# Substitutions in a minibinder against a Bacillaceae ATPase

The target was an ATPase from Bacillaceae.

Target sequence: MAMPISIPDLSSRPFSLTVDRIIDSLPDALFLAWTKQFDLWFASPGSVLMNGEVNSVFFFETIYEFETERKAKRHPHYGRFLRLEPNRLIELTWVTGVEGTKGAETVVTIELESNTNGTHLRLTHAGFPDEESRNQHEQAWPIVLEELDKRMRASTTQE

Starting binder sequence: SFERAAKRLRDDPEFRESFIGMLKYYKNEEFVKGFEEAVEKYIKNGGDEETRKVLIEILKELQ

A model of the two together, with the target as the first chain:
């Protein structure tokens, strides 16, 4: 018997975005990347606390390191998986700090569909606290997805 | 990946403080409940004693 999933109420935070990208990888590889392998393409190695199951939690950090500042900036991310449909859909909550969602529990939905040119990945991110947060993520997600695409090609180019 | 991060929570005070601080500042009850379940699973599966102690201490801090 599955436990009920607590879904965030986004009605007071109507700001959202959608980003589309064709990635030259299969849906099963992308599904794995988003449920178990954040440290291979996005997160700081060793920071990923993730089980990849419905209603399980995750935590990870990204670290901004190429500045010569006195200390690196840590960007913690956490959430929980809401829906998982193998190789087709990942839905999770997404909370970050003052430079991101400002503590708001946002929702990221990843839809994967094979086509002749690879896999169409559609990312919808909803529930931002304001337009500034939404706009920042709208600019950032294409860069993040480009890095995912590069890492998937580098990881899966044999056999 | 949970195991490696759990051991980093044990061994890296800055990572541990970042984890606890984020969760206390934003007060997410659903995450804390899910983390408690993950810790229980780690213990049930024979997880390292020193790591167990740290994870339990973190849970107390988040209560």

Every structure and binding effect described here was computed, and none was measured.

## 1. L23E and N28H

The binder's L23, in helix 2, and N28, in the following loop, both rested against target Y78. With L23E and N28H in place, the binder roughly matched its parent, the starting design, in predicted binding.

E23 had no lasting target contact and binder M22 lost target V95, while H28 lay against target Y78 and E105. Losses and gains may have cancelled out. Neither substitution was kept.

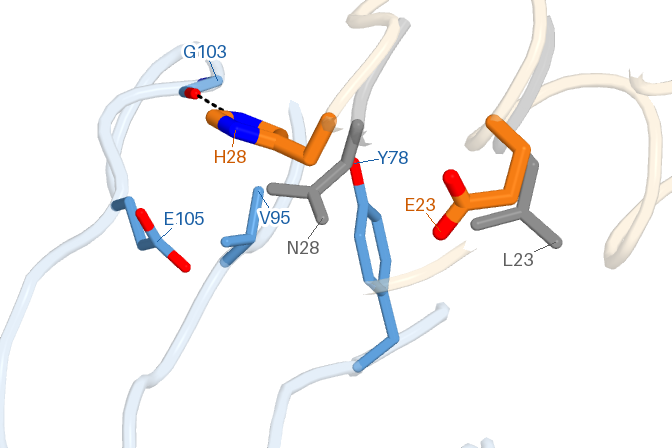
L23E and N28H with target Y78, V95, G103 and E105, showing old side chains in gray, new ones in orange and target residues in blue. Dashes in these pictures mark polar contacts in a single prediction; some don't hold up in repeat predictions, and the text doesn't count them.

## 2. S1E and K41E

At the binder's N-terminus, S1 grazed target V48 and M50, while K41 in helix 3 just reached target E53. If both became glutamate, the prediction went, binding would be worse.

The mutant could not be placed reliably on the target. Repulsion between binder E41 and target E53 is plausible, but neither substitution was tried alone.

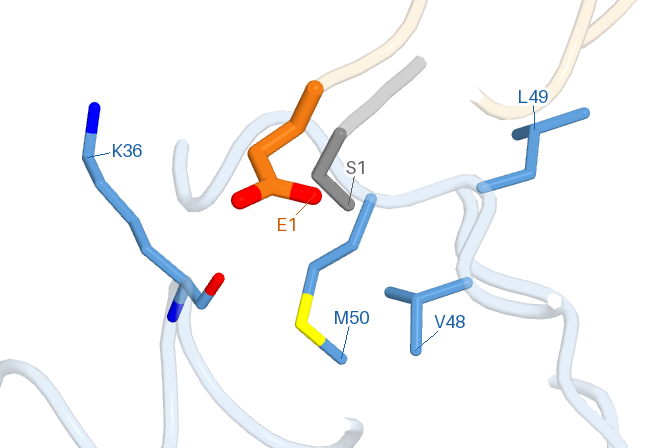
S1E with target K36, V48, L49 and M50.

## 3. E14Y

This mutant put tyrosine in place of E14, a helix 2 residue that formed a salt bridge with target R74. The predicted call: reduced binding.

No dependable binding arrangement emerged. Tyrosine is uncharged, so losing the attraction to arginine was the likely cost.

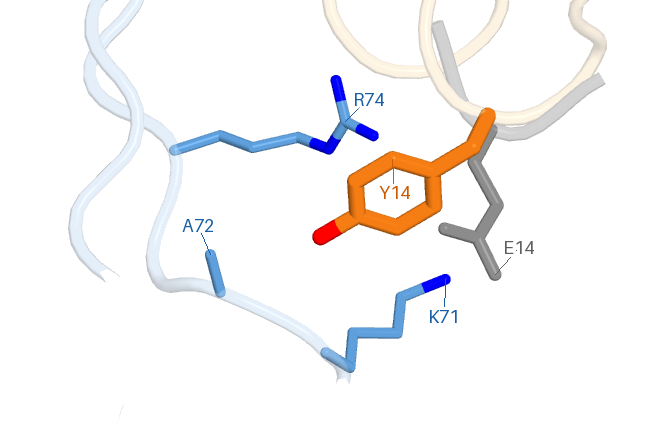
E14Y with target K71, A72 and R74.

## 4. E14T

Next, the same partner of target R74 became a small, polar threonine. After E14T, the computed affinity was lower.

The binder's placement was again uncertain. Large and small neutral replacements had now both hurt, suggesting that the negative charge mattered.

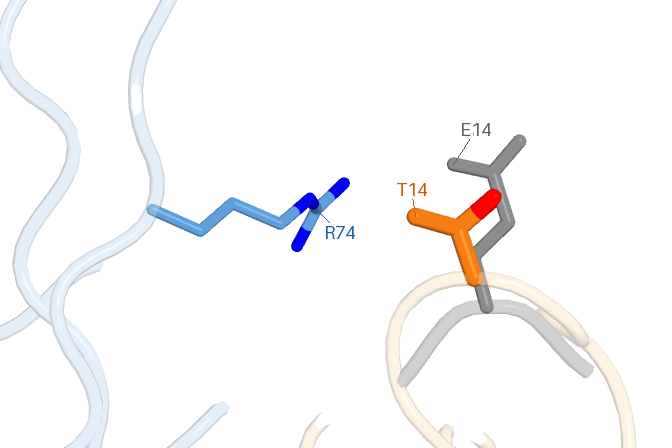
E14T with target R74.

## 5. E30R and F31D

In helix 3, E30 brushed target S6, V57 and R80, and F31 nestled against target V57, F59 and Y78. The E30R/F31D mutant's modelled affinity appeared far lower than the parent's.

There was no trustworthy complex to inspect. Aspartate probably suited the hydrophobic patch poorly, although the new arginine might also have repelled target R80.

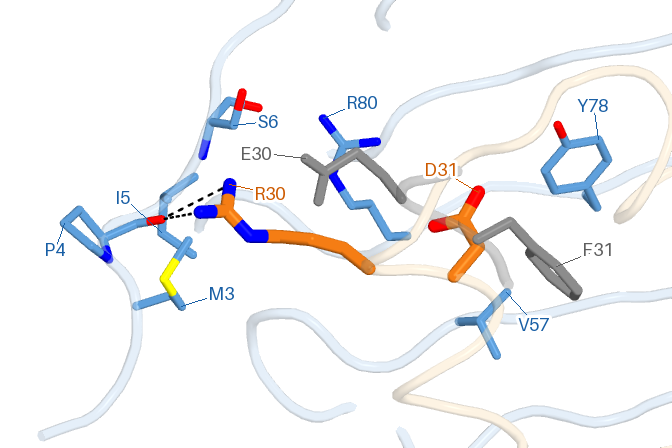
E30R and F31D with target residues including S6, V57, Y78 and R80.

## 6. G34K

G34, in helix 3, made only glancing contact with target V57. Following G34K, predicted binding was reduced.

The mutant found no convincing position on the target. A long, charged side chain may have been hard to fit where glycine had sat.

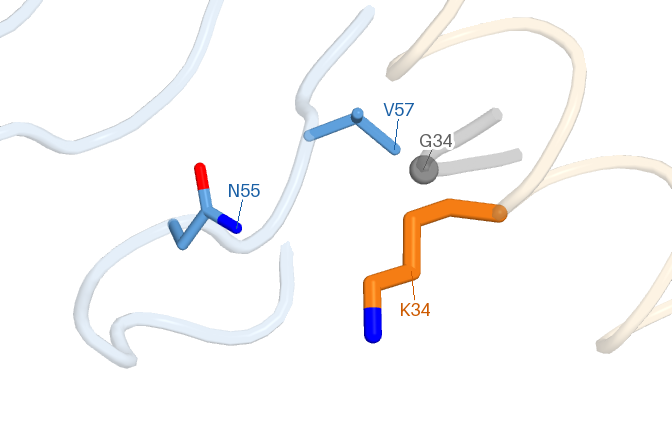
G34K with target N55 and V57.

## 7. G34A

The same glycine beside target V57 now gained just a methyl group. With G34A in place, the binder was predicted to outperform the parent, and it became the new parent.

A34 sat against target R80. Elsewhere, binder F2 gained target N51, and binder R8 traded its hydrogen bond to the target P45 backbone for contact with S47 and a salt bridge to E61. Binder S18 and F31 lost target E61 and F59, respectively.

Alanine probably filled a small gap and steadied the helix. The nearby target R80 could also explain why positively charged lysine had fared poorly.

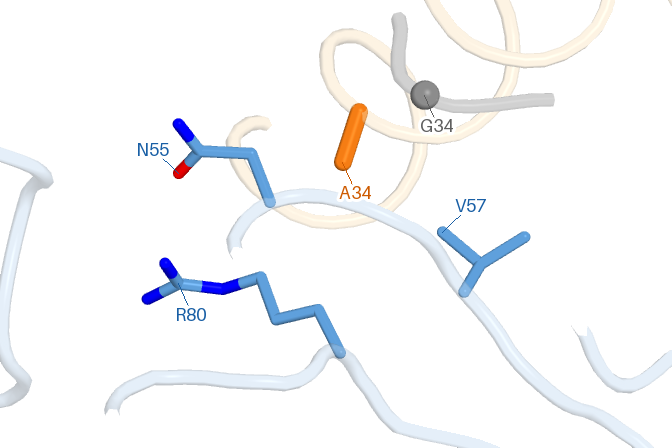
G34A with target N55, V57 and R80.

## 8. N28D and A38M

In this parent, loop residue N28 leaned on and hydrogen-bonded to target Y78, while A38 in helix 3 scarcely reached target S56 and V57. If N28D and A38M were made together, the binder was expected to bind far better. Both were carried forward in the new parent.

M38 now packed against target S56 and V57. D28 kept the interactions with target Y78, despite lying near the similarly charged E105. Binder S18 regained its hydrogen bond to target E61, and binder R8 switched from target S47 and E61 to the G46 backbone.

Methionine's longer reach onto the target strand is an appealing explanation, but the gain can only be assigned to the pair.

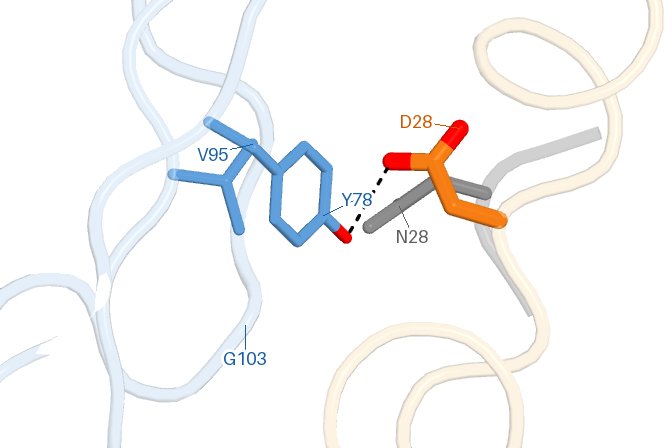
N28D with target Y78, V95 and G103.

## 9. S18M and L23V

This mutant changed two helix 2 residues: S18, hydrogen-bonded to target E61, and L23, lying against target Y78. The prediction for S18M with L23V: weaker binding.

M18 spread across target E61, R74 and P76, and V23 still met Y78. Replacing a hydrogen bond with a greasy side chain among charges may have hurt, as may valine's poorer fit to a helix.

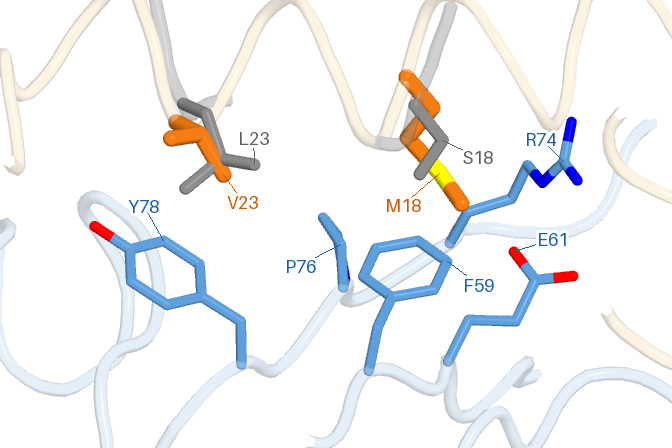
S18M and L23V with target F59, E61, R74, P76 and Y78.

## 10. F31G and A34K

In helix 3, F31 covered target V57, Y78 and G79, and A34 met target R80. After F31G and A34K, predicted affinity was far lower.

The binder shifted on the target. G31 formed a backbone-to-backbone hydrogen bond with target N55, and K34 only skimmed target E53 and S56. Removing the ring and crowding a small site probably both contributed.

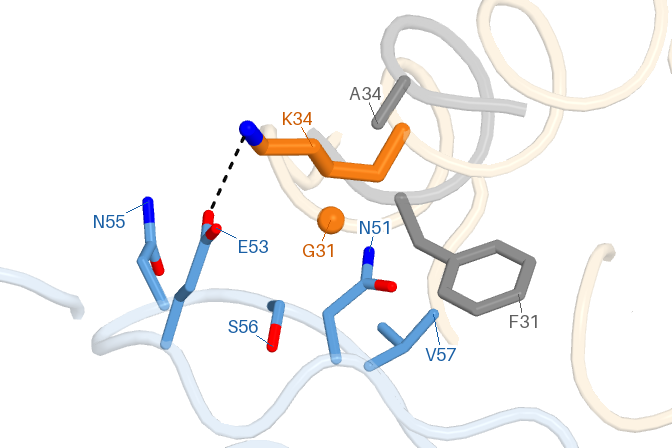
F31G and A34K, with the old binder overlaid on the new pose, beside target N51, E53, N55, S56 and V57.

## 11. M22F

M22, in helix 2, lay among target P76, Y78, V95 and T96. Compared with the parent, the M22F mutant showed lower computed affinity.

F22 kept those neighbors and added target G97, so the contacts did not explain the drop. Perhaps flexible methionine fitted more comfortably than a rigid ring.

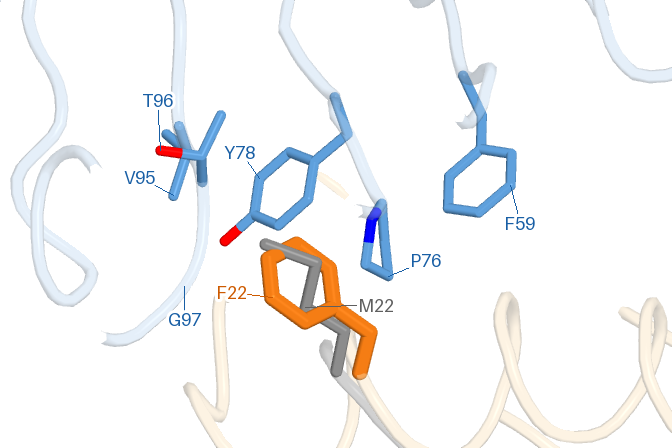
M22F with target F59, P76, Y78, V95, T96 and G97.

## 12. Y26V

Y26, in helix 2, lay against target loop residues G97, K102 and G103. Following Y26V, modelled binding was reduced.

V26 touched target Y78 instead, and binder M38 lost target S56. Valine was probably too short to reach the loop, whose glycines can let a flat ring approach the backbone closely.

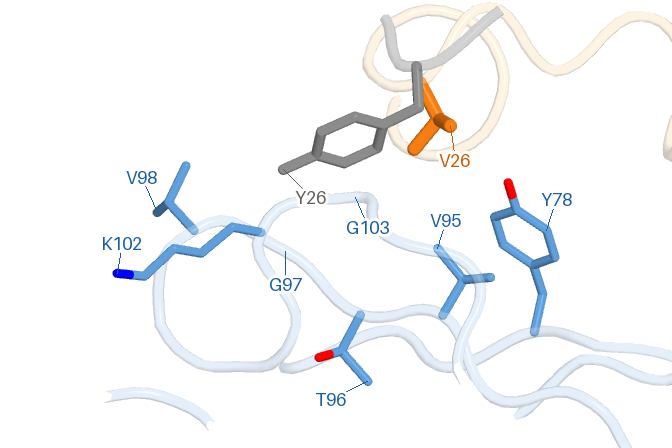
Y26V with target residues including Y78, G97, K102 and G103.

## 13. A5L and E37K

A5 in helix 1 sat against target L49, while E37 in helix 3 lightly touched target N55. With A5L and E37K in place, the binder fell far short of the parent in predicted binding.

L5 still met target L49, K37 had no persistent partner, and binder E30 lost a hydrogen bond to target S6. New salt bridges elsewhere did not compensate. Leucine may have been too bulky, but the contacts left the cause unclear.

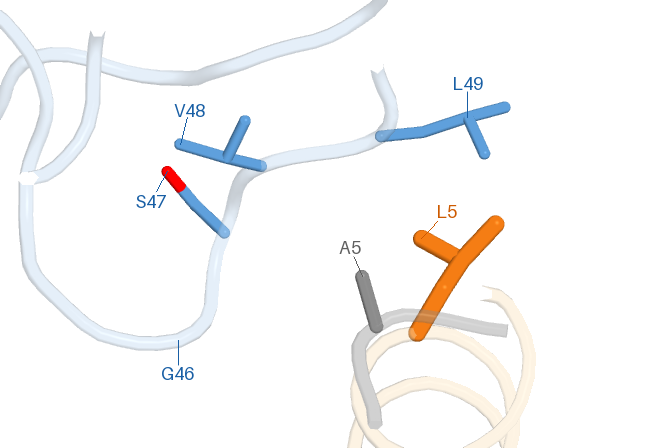
A5L with target G46, S47, V48 and L49.

## 14. F2I

F2, in the binder's N-terminal loop, stretched across target L49, M50 and N51. If it became isoleucine, binding was expected to be far worse.

I2 had no stable hold on the target, and binder S18 and M38 lost target E61 and S56, respectively. Hydrophobicity alone was apparently insufficient without the ring's reach and flat face.

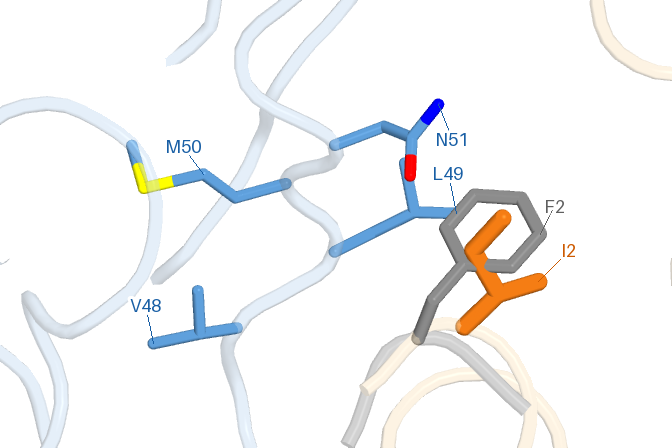
F2I with target V48, L49, M50 and N51.

## 15. Y26P

Here proline replaced the helix 2 tyrosine that covered target G97, K102 and G103. The computed verdict: greatly reduced binding.

P26 made no sustained target contact. Proline also lacks the backbone NH used in helical hydrogen bonds, which may explain why it cost more than valine.

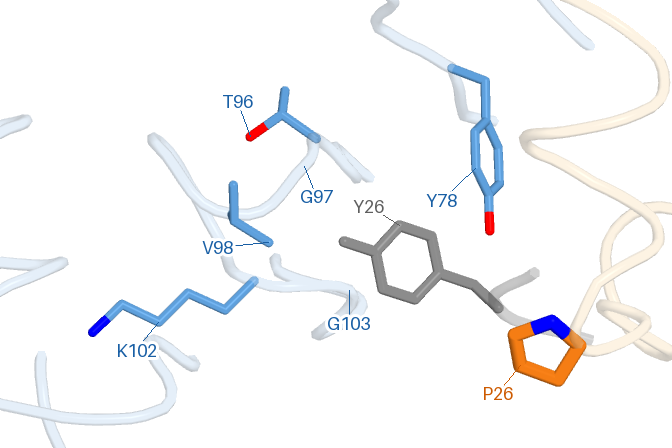
Y26P with target residues including Y78, G97, K102 and G103.

## 16. F19Y

F19, in helix 2, rested on target F59. After F19Y added a hydroxyl, predicted affinity was lower.

Y19 contacted target F59, F60 and P76 and hydrogen-bonded to the backbone of F60 and E61. However, binder S18 lost its bond to target E61, and binder M22 lost target V95. The new bonds may not have repaid the cost of burying a polar group and disturbing its neighbors.

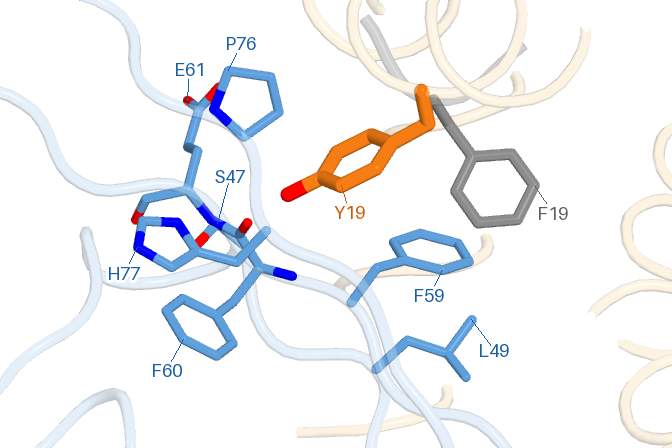
F19Y with target residues including F59, F60, E61 and P76.

## 17. M38Q

M38, in helix 3, lay along target S56 and V57. The M38Q mutant's modelled affinity came out far below the parent's.

Q38 still touched target S56 but exchanged packing on V57 for a hydrogen bond to its backbone. Binder S18 and E30 lost their hydrogen bonds to the target. Since glutamine is about methionine's size, nonpolar character probably mattered here.

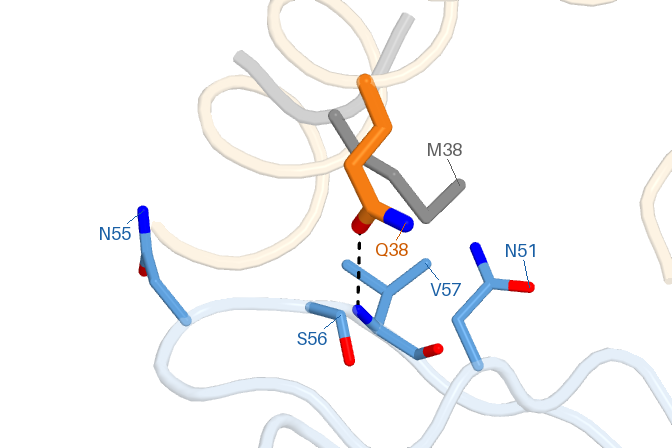
M38Q with target N51, N55, S56 and V57.

## 18. F15R and E40Y

F15 in helix 2 pressed against target S47, F59 and E61, whereas E40 in helix 3 had no regular target partner. Following F15R and E40Y, predicted binding was sharply reduced.

R15 formed a salt bridge with target E61 and a hydrogen bond to the G46 backbone, but left F59 and approached the positive R74. Binder R8 lost its own bond to target G46. Y40 remained unengaged, making F15R the likelier cause, though it was not tested alone.

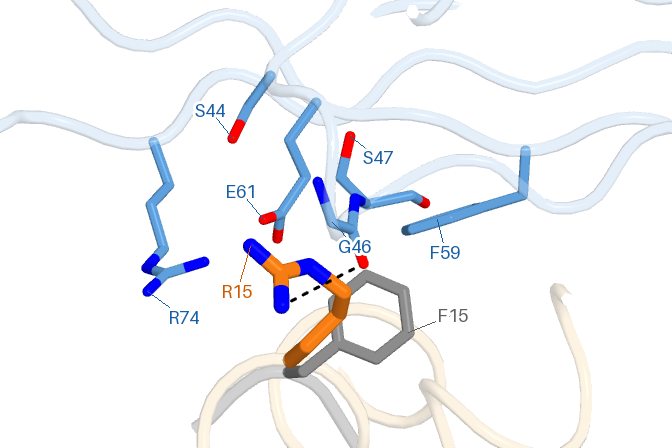
F15R with target S44, G46, S47, F59, E61 and R74.

## 19. Y26Q and F31M

Binder Y26 lay on the target loop at G97, K102 and G103, and binder F31 on target strand residues V57, Y78 and G79. With Y26Q and F31M in place, the binder was predicted to underperform the parent by a wide margin.

Q26 left the loop for target Y78, while M31 kept the old partners and added target R80. Losing the loop contact fitted the earlier results at position 26, although removing either ring could have contributed.

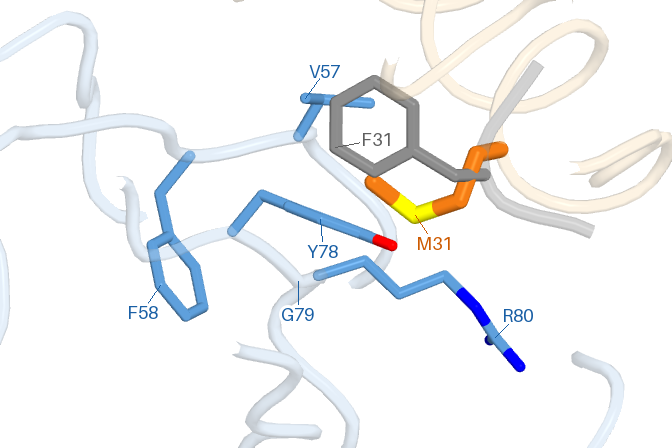
F31M with target V57, F58, Y78, G79 and R80.

## What this target wants from a binder

The best design was mutant 8, which carried G34A, N28D and A38M. It was predicted to bind far better than the starting design, with a confidently modelled interface.

Final binder sequence: SFERAAKRLRDDPEFRESFIGMLKYYKDEEFVKAFEEMVEKYIKNGGDEETRKVLIEILKELQ

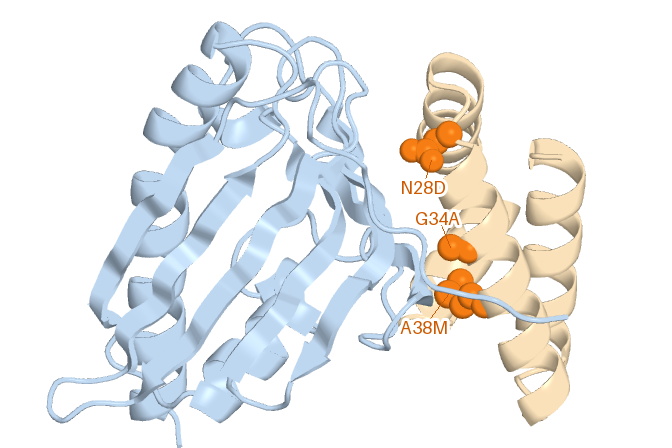
The final complex, with the target in pale blue, the binder in pale orange and the side chains from N28D, G34A and A38M as orange spheres.

The predictions favored nonpolar side chains over the target's strands: binder F15 and F19 on target F59, F31 on target V57 and Y78, M22 near target P76 and V95, and M38 along target S56 and V57. Aromatic rings suited the flanking loops, with binder F2 on target L49 to N51 and binder Y26 on target G97, K102 and G103. Alanine was preferred at binder position 34, and possibly at 5.

Among polar contacts, the predictions favored a negative charge at binder position 14, facing target R74. The best design also had hydrogen bonds from S18 to target E61 and from D28 to target Y78, though neither position was changed alone.

The modelled results argued against removing the rings, neutralizing binder E14, placing lysine at position 34, or putting polar groups on the hydrophobic face. Extra contacts were no guarantee either: M22F and F19Y both added some, and both lowered predicted affinity.